# Mutating a minibinder against a phage tail assembly protein

The target is a phage tail assembly protein from Desulfovibrio.

Target sequence: MEVRTKVIILGTPLKVKEKEVLELTMREPLVEDMLEAAELAGDMSTAARLEVCTFAHLCDVPLADLLRMRQADYTKLQEAYGFLARSAPREEATCEKQCLSSENAPDGDGGK

Starting binder: SELRENAKELLQKFQEAFQEGDNIRDAFEEIVEEYEDEFDEEARELAREALESGSPILMIIVLAYVLKKA

Co-folded model of the target and the binder:
Amino acid sequence: MEVRTKVIILGTPLKVKEKEVLELTMREPLVEDMLEAAELAGDMSTAARLEVCTFAHLCDVPLADLLRMRQADYTKLQEAYGFLARSAPREEATCEKQCLSSENAPDGDGGK
Amino acid sequence: SELRENAKELLQKFQEAFQEGDNIRDAFEEIVEEYEDEFDEEARELAREALESGSPILMIIVLAYVLKKA
């Protein structure tokens, strides 16, 4: 259950909870993180707002603080997310091909 | 709801399509169509915005949002 992280170096200090930081650390997004971030967005959100809420959750930064980020630094968050979400390492998935639903989609194969 | 019960599986399947470089847009649309009775008008608008952006990141995020609301 190890979750990768990526450090994002900001070009402009960002005030987070009354402290200026020059780095943020984004966690690899888990399904539960994505669901939790959806609650941060609340109802009637735009896709852009959902994205910011997701990054705020993954970086453990209050949404309001993240919204003051400069666009150039925000782009770095987008790149970090893409890296973490996309380059899923080999989850040692392992020996088991598991999935919650091991039903193995026999539909396409229902020849039995 | 059935959509919520399958949330983790759906996100995993979408993420796998994302990693394999498959047509993410088609995969996202298939999920939206398969579960359309769980998608209200707000969810469909968000899905449209994600599709128009072409961003797989937004598609995953929107899918999670819709799954959470279901």

All structures and binding changes here are computed predictions, not measurements.

## Variant 1: K69H

Binder Lys69, in helix 4, has no assignable contacts because the starting design cannot be placed reliably on the target. What does histidine do here?

Result: The variant comes out ahead in the prediction and becomes the parent, the design that subsequent mutations build on. His69 hydrogen-bonds to the backbone of target Ala38, which may help anchor the helix end.

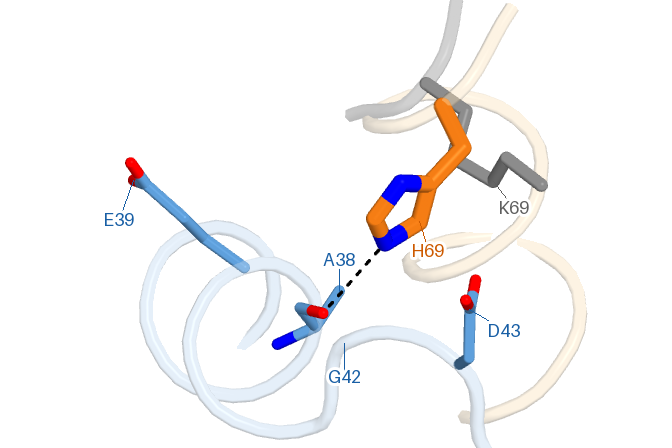
K69H near target Ala38, Glu39, Gly42 and Asp43, with the old side chain gray, the new one orange and target residues blue. Only one of the repeated predictions is pictured each time, with dashes for its possible hydrogen bonds; only those that persist from model to model count as bonds in the text.

## Variant 2: E5R, Q15I, F18Y

In binder helix 1, Glu5 makes no lasting target contact, Gln15 hydrogen-bonds to the target's Ala85 backbone, and Phe18 grazes target Arg86. How does replacing all three fare?

Result: It comes out ahead in the prediction, and all three mutations are kept. Arg5 stays uninvolved, Ile15 brushes target Val31, and Tyr18 rests against target Ala85 and Arg86. That fuller packing may outweigh the lost hydrogen bond, though no mutation is isolated.

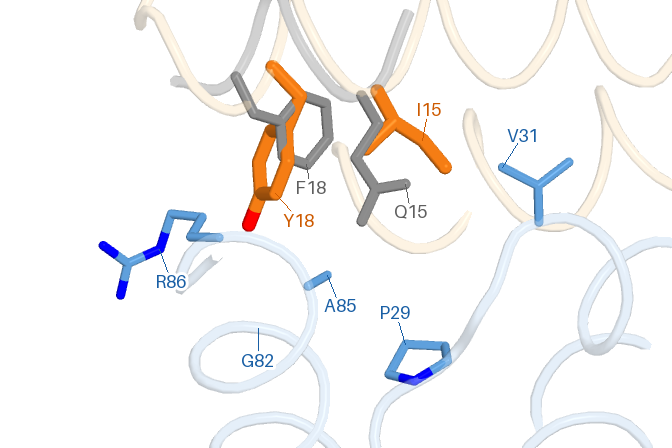
F18Y and Q15I near target Val31, Ala85 and Arg86.

## Variant 3: E49Q, L58K

Binder Glu49, in helix 3, lies against target Thr46 and Ala47, hydrogen-bonding to the latter's backbone. Binder Leu58, in helix 4, touches target Ala47 and Glu51. What follows from making both positions more positive?

Result: The pair comes out far behind in the prediction, with no dependable pose. Losing leucine's nonpolar packing may matter, but this variant cannot separate the mutations.

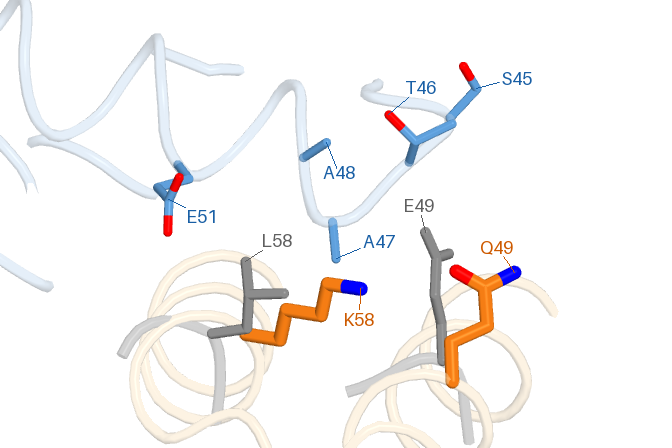
E49Q and L58K, overlaid on the parent's pose, near target Thr46, Ala47 and Glu51.

## Variant 4: A7V, Y18F, L58F

Binder Ala7 has no regular target partner, Tyr18 meets target Ala85 and Arg86, and Leu58 meets target Ala47 and Glu51. How does a more hydrophobic set perform?

Result: In the prediction it comes out far behind, and its placement becomes uncertain. A ring may crowd position 58, or tyrosine's hydroxyl may be missed.

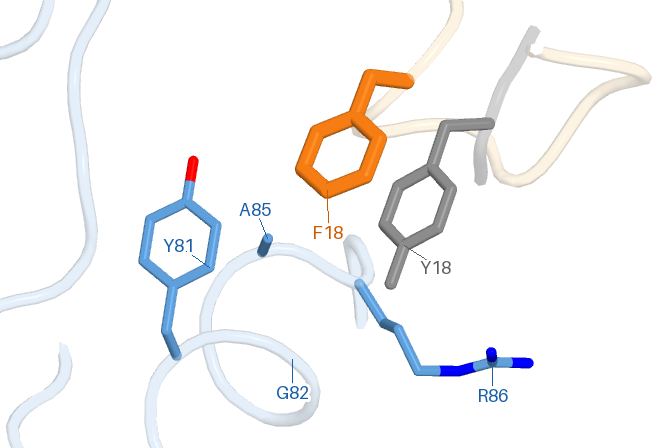
Y18F near target Tyr81, Ala85 and Arg86.

## Variant 5: K8R, E49Q

Binder Lys8, in helix 1, leans on target Leu35, while Glu49 contacts target Thr46 and Ala47. Do two conservative swaps matter?

Result: The prediction puts them about level with the parent, which stays. Arg8 still touches target Leu35, and Gln49 keeps the backbone bond to target Ala47, which needs no charge. Binder Glu42 gains a bond to the target's Met44 backbone, and binder Ile61 reaches target Met34, without evident benefit.

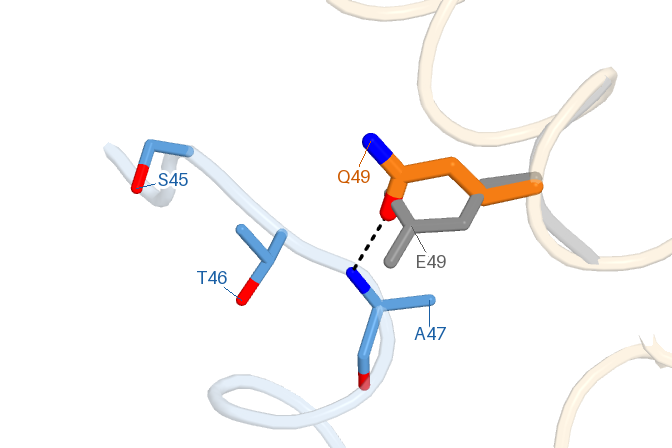
E49Q near target Ser45, Thr46 and Ala47, with the parent overlaid on the new pose.

## Variant 6: L58K

Binder Leu58 sits against target Ala47 and Glu51. What does lysine do on its own?

Result: This variant comes out far behind in the prediction, lacking a trustworthy pose. L58K is therefore enough to account for variant 3. In this parent, a nearby target glutamate apparently cannot compensate for losing leucine.

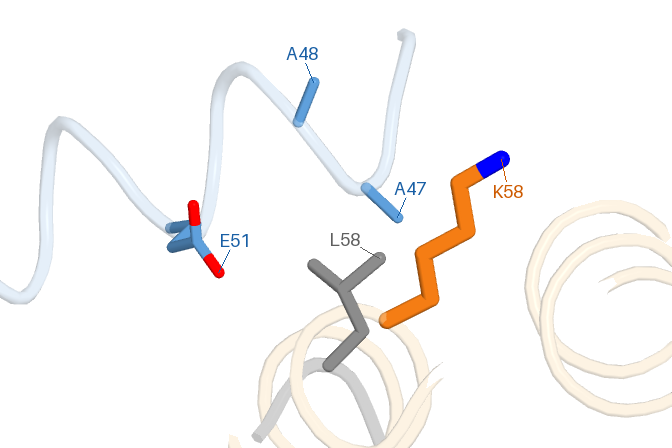
L58K, overlaid on the parent's pose, near target Ala47, Ala48 and Glu51.

## Variant 7: I61Y, V62M

In binder helix 4, Ile61 nestles against target Leu50, Glu51 and Thr54, and Val62 against target Ala47. What happens with larger side chains?

Result: They come out far behind in the prediction, and no clear binding position emerges. The added bulk may keep the helix from seating.

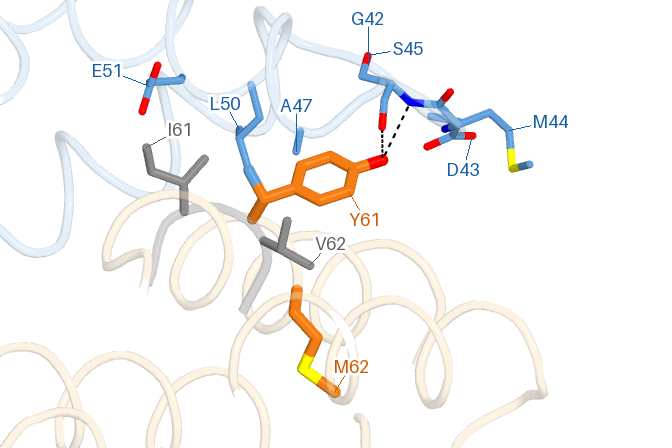
I61Y and V62M near target Ala47, Leu50 and Glu51.

## Variant 8: E42K, E49Q, L58K

Binder Glu42, in helix 3, has no persistent target contact in the parent. Glu49 touches target Thr46 and Ala47, and Leu58 touches target Ala47 and Glu51. What does a charge reversal add to variant 3's pair?

Result: The trio comes out ahead in the prediction and forms the new parent. Lys42 makes a salt bridge with target Asp43 and a hydrogen bond to the target's Met44 backbone. Gln49 retains its contacts, while Lys58 lies along target Ala47 and Ala48 and pairs with target Glu51.

Only E42K distinguishes this from variant 3. Replacing a like charge near target Asp43 with an opposite one plausibly secures a pose in which Lys58 can contribute.

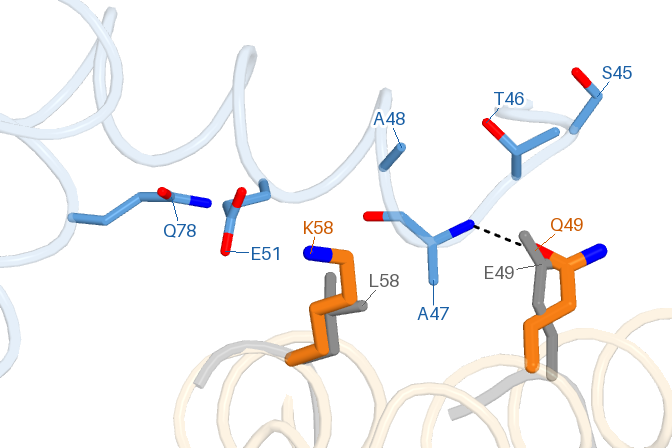
L58K and E49Q near target Thr46, Ala47, Ala48 and Glu51.

## Variant 9: L46S, K58R, I60F, V62L

Binder Leu46, in helix 3, covers target Thr46 and Leu50. In helix 4, Lys58 pairs with target Glu51, Ile60 skims target Met34 and Tyr81, and Val62 touches target Ala47. What if the first shrinks and the others grow?

Result: Far behind is where this variant comes out in the prediction, without a settled pose. Lost packing and crowding are both possible causes. The parent stays.

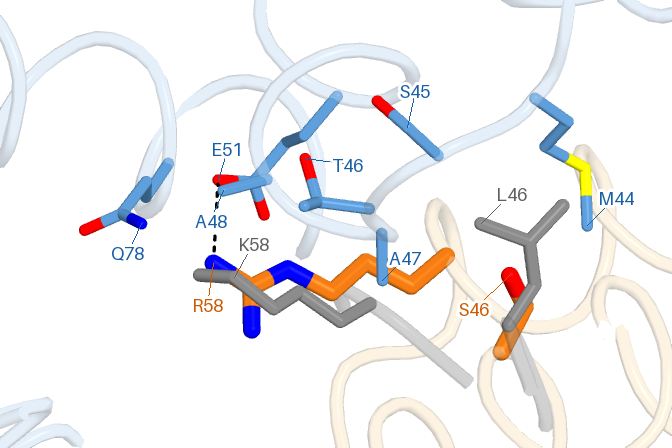
K58R and L46S near target Thr46, Ala47 and Glu51.

## Variant 10: Y65I

Binder Tyr65, in helix 4, contacts target Ala38, Ala41, Gly42 and Leu50, and hydrogen-bonds to the target backbone at Gly42 and Met44. How does isoleucine compare?

Result: It comes out far behind in the prediction, which no longer places the binder reliably. Isoleucine lacks both the ring's reach and the hydroxyl, suggesting that tyrosine anchors this site.

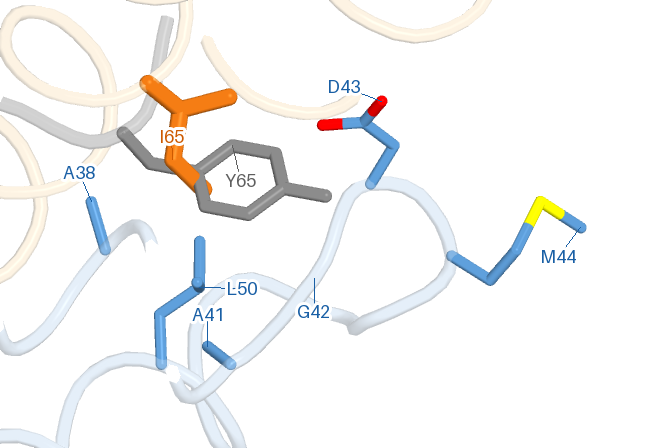
Y65I near target Ala38, Ala41, Gly42, Met44 and Leu50.

## Variant 11: D22E, K68M

Binder Asp22, in a loop, makes no sustained target contact. Binder Lys68, in helix 4, touches target Ala38 and forms a salt bridge with target Glu39. What comes of lengthening one and neutralizing the other?

Result: The variant comes out ahead in the prediction, so both mutations carry forward. Glu22 remains unengaged, Met68 settles against target Leu35 and Ala38, and binder Lys8 loses a contact with target Val31. Nonpolar packing may be worth more here than the salt bridge, although K68M is not tested alone.

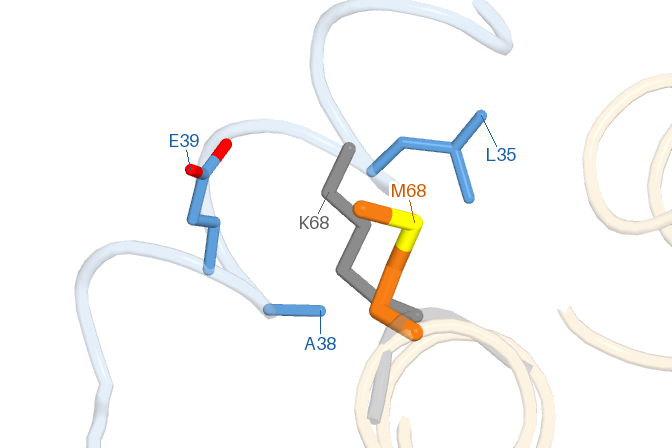
K68M near target Leu35, Ala38 and Glu39.

## Variant 12: I60E

Binder Ile60 only grazes target Met34 and Tyr81. How does glutamate fare there?

Result: Glutamate comes out behind in the prediction, despite touching target Met34 and hydrogen-bonding to target Tyr81. Binder Lys8 loses target Leu35, binder Met68 loses target Ala38, and binder Tyr65 loses its bond to target Met44. A charge in these largely nonpolar surroundings may disturb the wider fit.

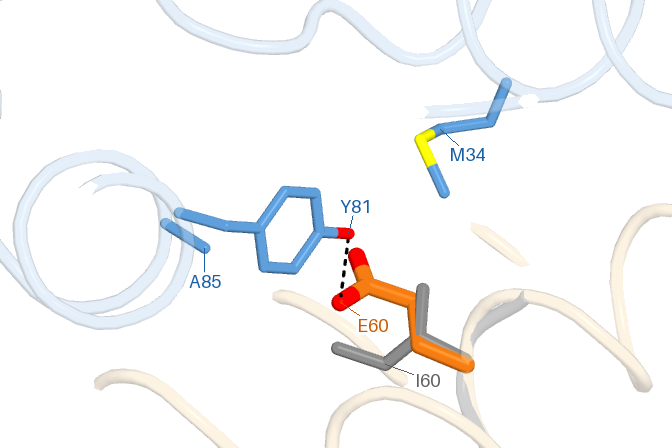
I60E near target Met34, Tyr81 and Ala85.

## Variant 13: Q12Y, Q19G, K58H, H69T

Binder Gln12 touches target Val31, and Gln19 touches target Arg86 and bonds to the target's Ala85 backbone. Binder Lys58 pairs with target Glu51, while His69 now only brushes target Ala38, Glu39 and Gly42. What does changing all four do?

Result: In the prediction the set comes out far behind, with its pose unresolved. Glycine removes a hydrogen-bonding side chain and can loosen helix 1, and mostly neutral histidine is a poor salt-bridge partner. Either could contribute.

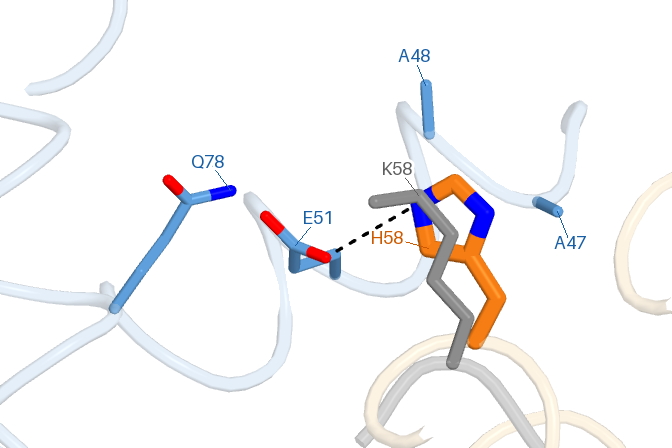
K58H near target Ala47, Ala48 and Glu51.

## Variant 14: K8Y, Y18L, I61H

Binder Lys8 touches target Leu35, Tyr18 touches target Arg86, and Ile61 sits among target Met34, Leu50, Glu51 and Thr54. What if two rings are added and one removed?

Result: This combination comes out far behind in the prediction and finds no convincing pose. Polar histidine may suit Ile61's mostly nonpolar site poorly, but the other mutations remain suspects.

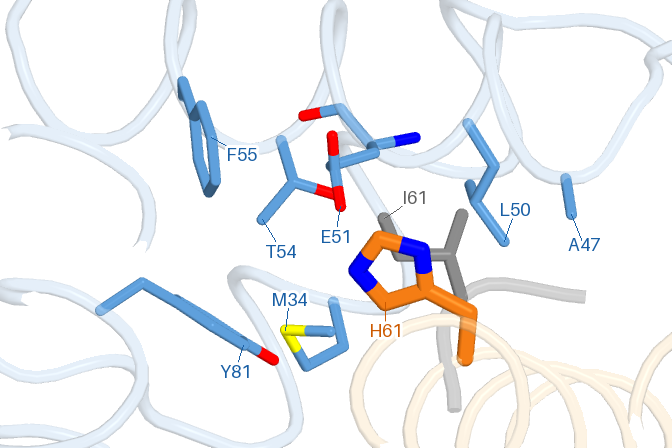
I61H near target Met34, Leu50, Glu51 and Thr54.

## Variant 15: Y18H, L46W, A50S, A64G

Binder Tyr18 contacts target Arg86, and Leu46 contacts target Thr46 and Leu50. Binder Ala50 skims target Ala47, and Ala64 abuts target Met34. How does this mix of size changes fare?

Result: The variant comes out far behind in the prediction, and the pose shifts. Trp46 adds contacts with target Ala38 and Ala47 and hydrogen bonds to target Ser45, while Ser50 changes little. His18 disengages, Gly64 hardly reaches target Met34, and binder Lys8 and Leu11 lose their hold on the target's Val31–Leu35 patch. Tryptophan may gain its contacts by displacing the binder.

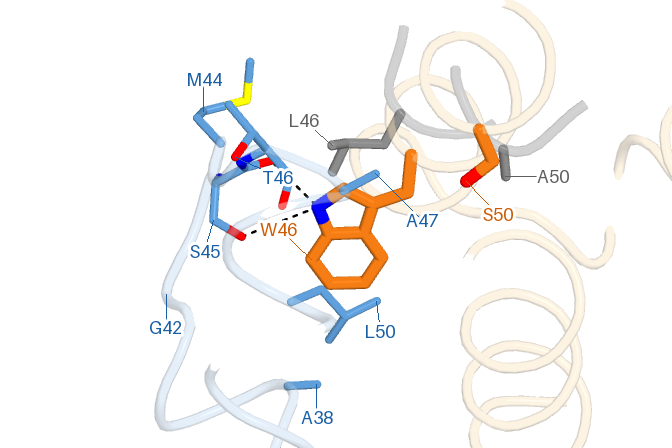
L46W and A50S near target Ser45, Thr46, Ala47 and Leu50.

## Variant 16: I61M, Y65F

Binder Ile61 contacts target Met34, Leu50, Glu51 and Thr54, while Tyr65 bonds to the target backbone at Gly42 and Met44. How do these close substitutes compare?

Result: They come out behind in the prediction. Met61 trades target Met34 for Phe55 and Tyr81. Phe65 keeps most of the ring's packing but loses target Ala38 and both hydrogen bonds. The missing hydroxyl is a likely cost, though I61M may share responsibility.

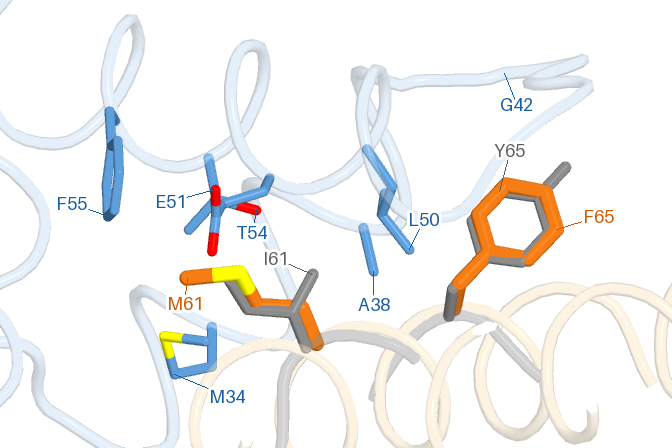
I61M and Y65F near target Met34, Gly42, Leu50 and Phe55.

## Variant 17: K8R, L10I, Q12L, E34K

Binder Lys8 touches target Leu35, and Gln12 touches target Val31. Binder Leu10 and Glu34 have no regular target partners. What do these four mutations do?

Result: Together they come out ahead in the prediction and are retained. Arg8 adds a salt bridge with target Glu32, Leu12 gives target Val31 a nonpolar partner, and Ile10 and Lys34 remain uninvolved. Both matches plausibly help, but K8R brings no such bridge or gain in variant 5, so context seems to matter.

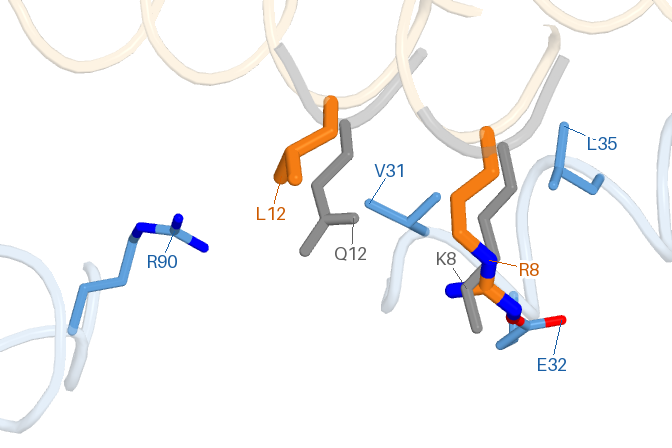
K8R and Q12L near target Val31, Glu32 and Leu35.

## Variant 18: E2N, L3M, E20N, E30R

Binder Glu2, Leu3 and Glu20 in helix 1, and Glu30 in helix 2, all lack lasting target contacts. What happens when they change?

Result: The variant comes out ahead in the prediction and is adopted. None of the new residues engages the target consistently, so contacts do not explain the gain.

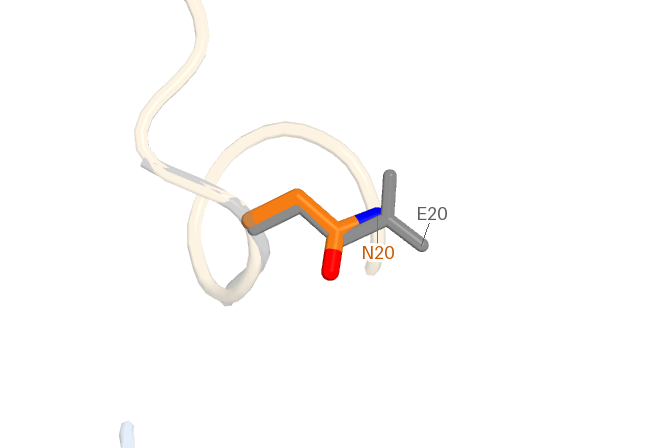
E20N, with no target residue close enough to be drawn.

## What the predictions favor

Variant 18 is the best design overall, combining the mutations of variants 1, 2, 8, 11, 17 and 18. It comes out far ahead of the start in the prediction, with a confidently modelled interface.

Final binder: SNMRRNAREILLKFIEAYQNGENIRDAFERIVEKYEDEFDEKARELARQALESGSPIKMIIVLAYVLMHA

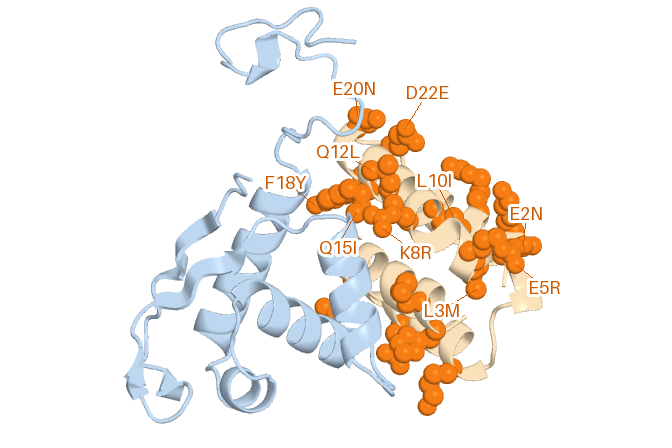
The final complex, with the target pale blue, the binder pale orange and side chains that differ from the start as orange spheres.

Binder helix 4 carries most of the interface. The predictions favor Tyr65, with a ring for packing and a hydroxyl for the target's Gly42 and Met44 backbone. Around it they favor modestly sized nonpolar residues: Ile61 on target Leu50 and Thr54, Val62 on target Ala47, Ala64 on target Met34, and Met68 on target Leu35 and Ala38. Binder Ile57, never varied, covers target Phe55 and Tyr81, and His69 bonds to the target's Ala38 backbone.

Binder helix 1 supplies nonpolar Leu11 and Leu12 for target Val31, aromatic Tyr18 for target Arg86, and hydrogen-bonding Gln19 for target Ala85. Helix 3 adds nonpolar Leu46 on target Leu50 and polar Gln49 at target Ala47.

Positive charges suit the target's acidic residues conditionally. Binder Arg8 pairs with target Glu32 and Lys58 with target Glu51, but Lys58 is favored only alongside Lys42, whose own salt bridge does not persist in the final model.

The predictions argue against replacing binder Tyr65, putting an acid at 60, or introducing Lys58 alone. Less certainly, because other mutations accompany them, they disfavor rings at 46, 58, 60 and 61, larger residues at 62, and glycine at helical contacts.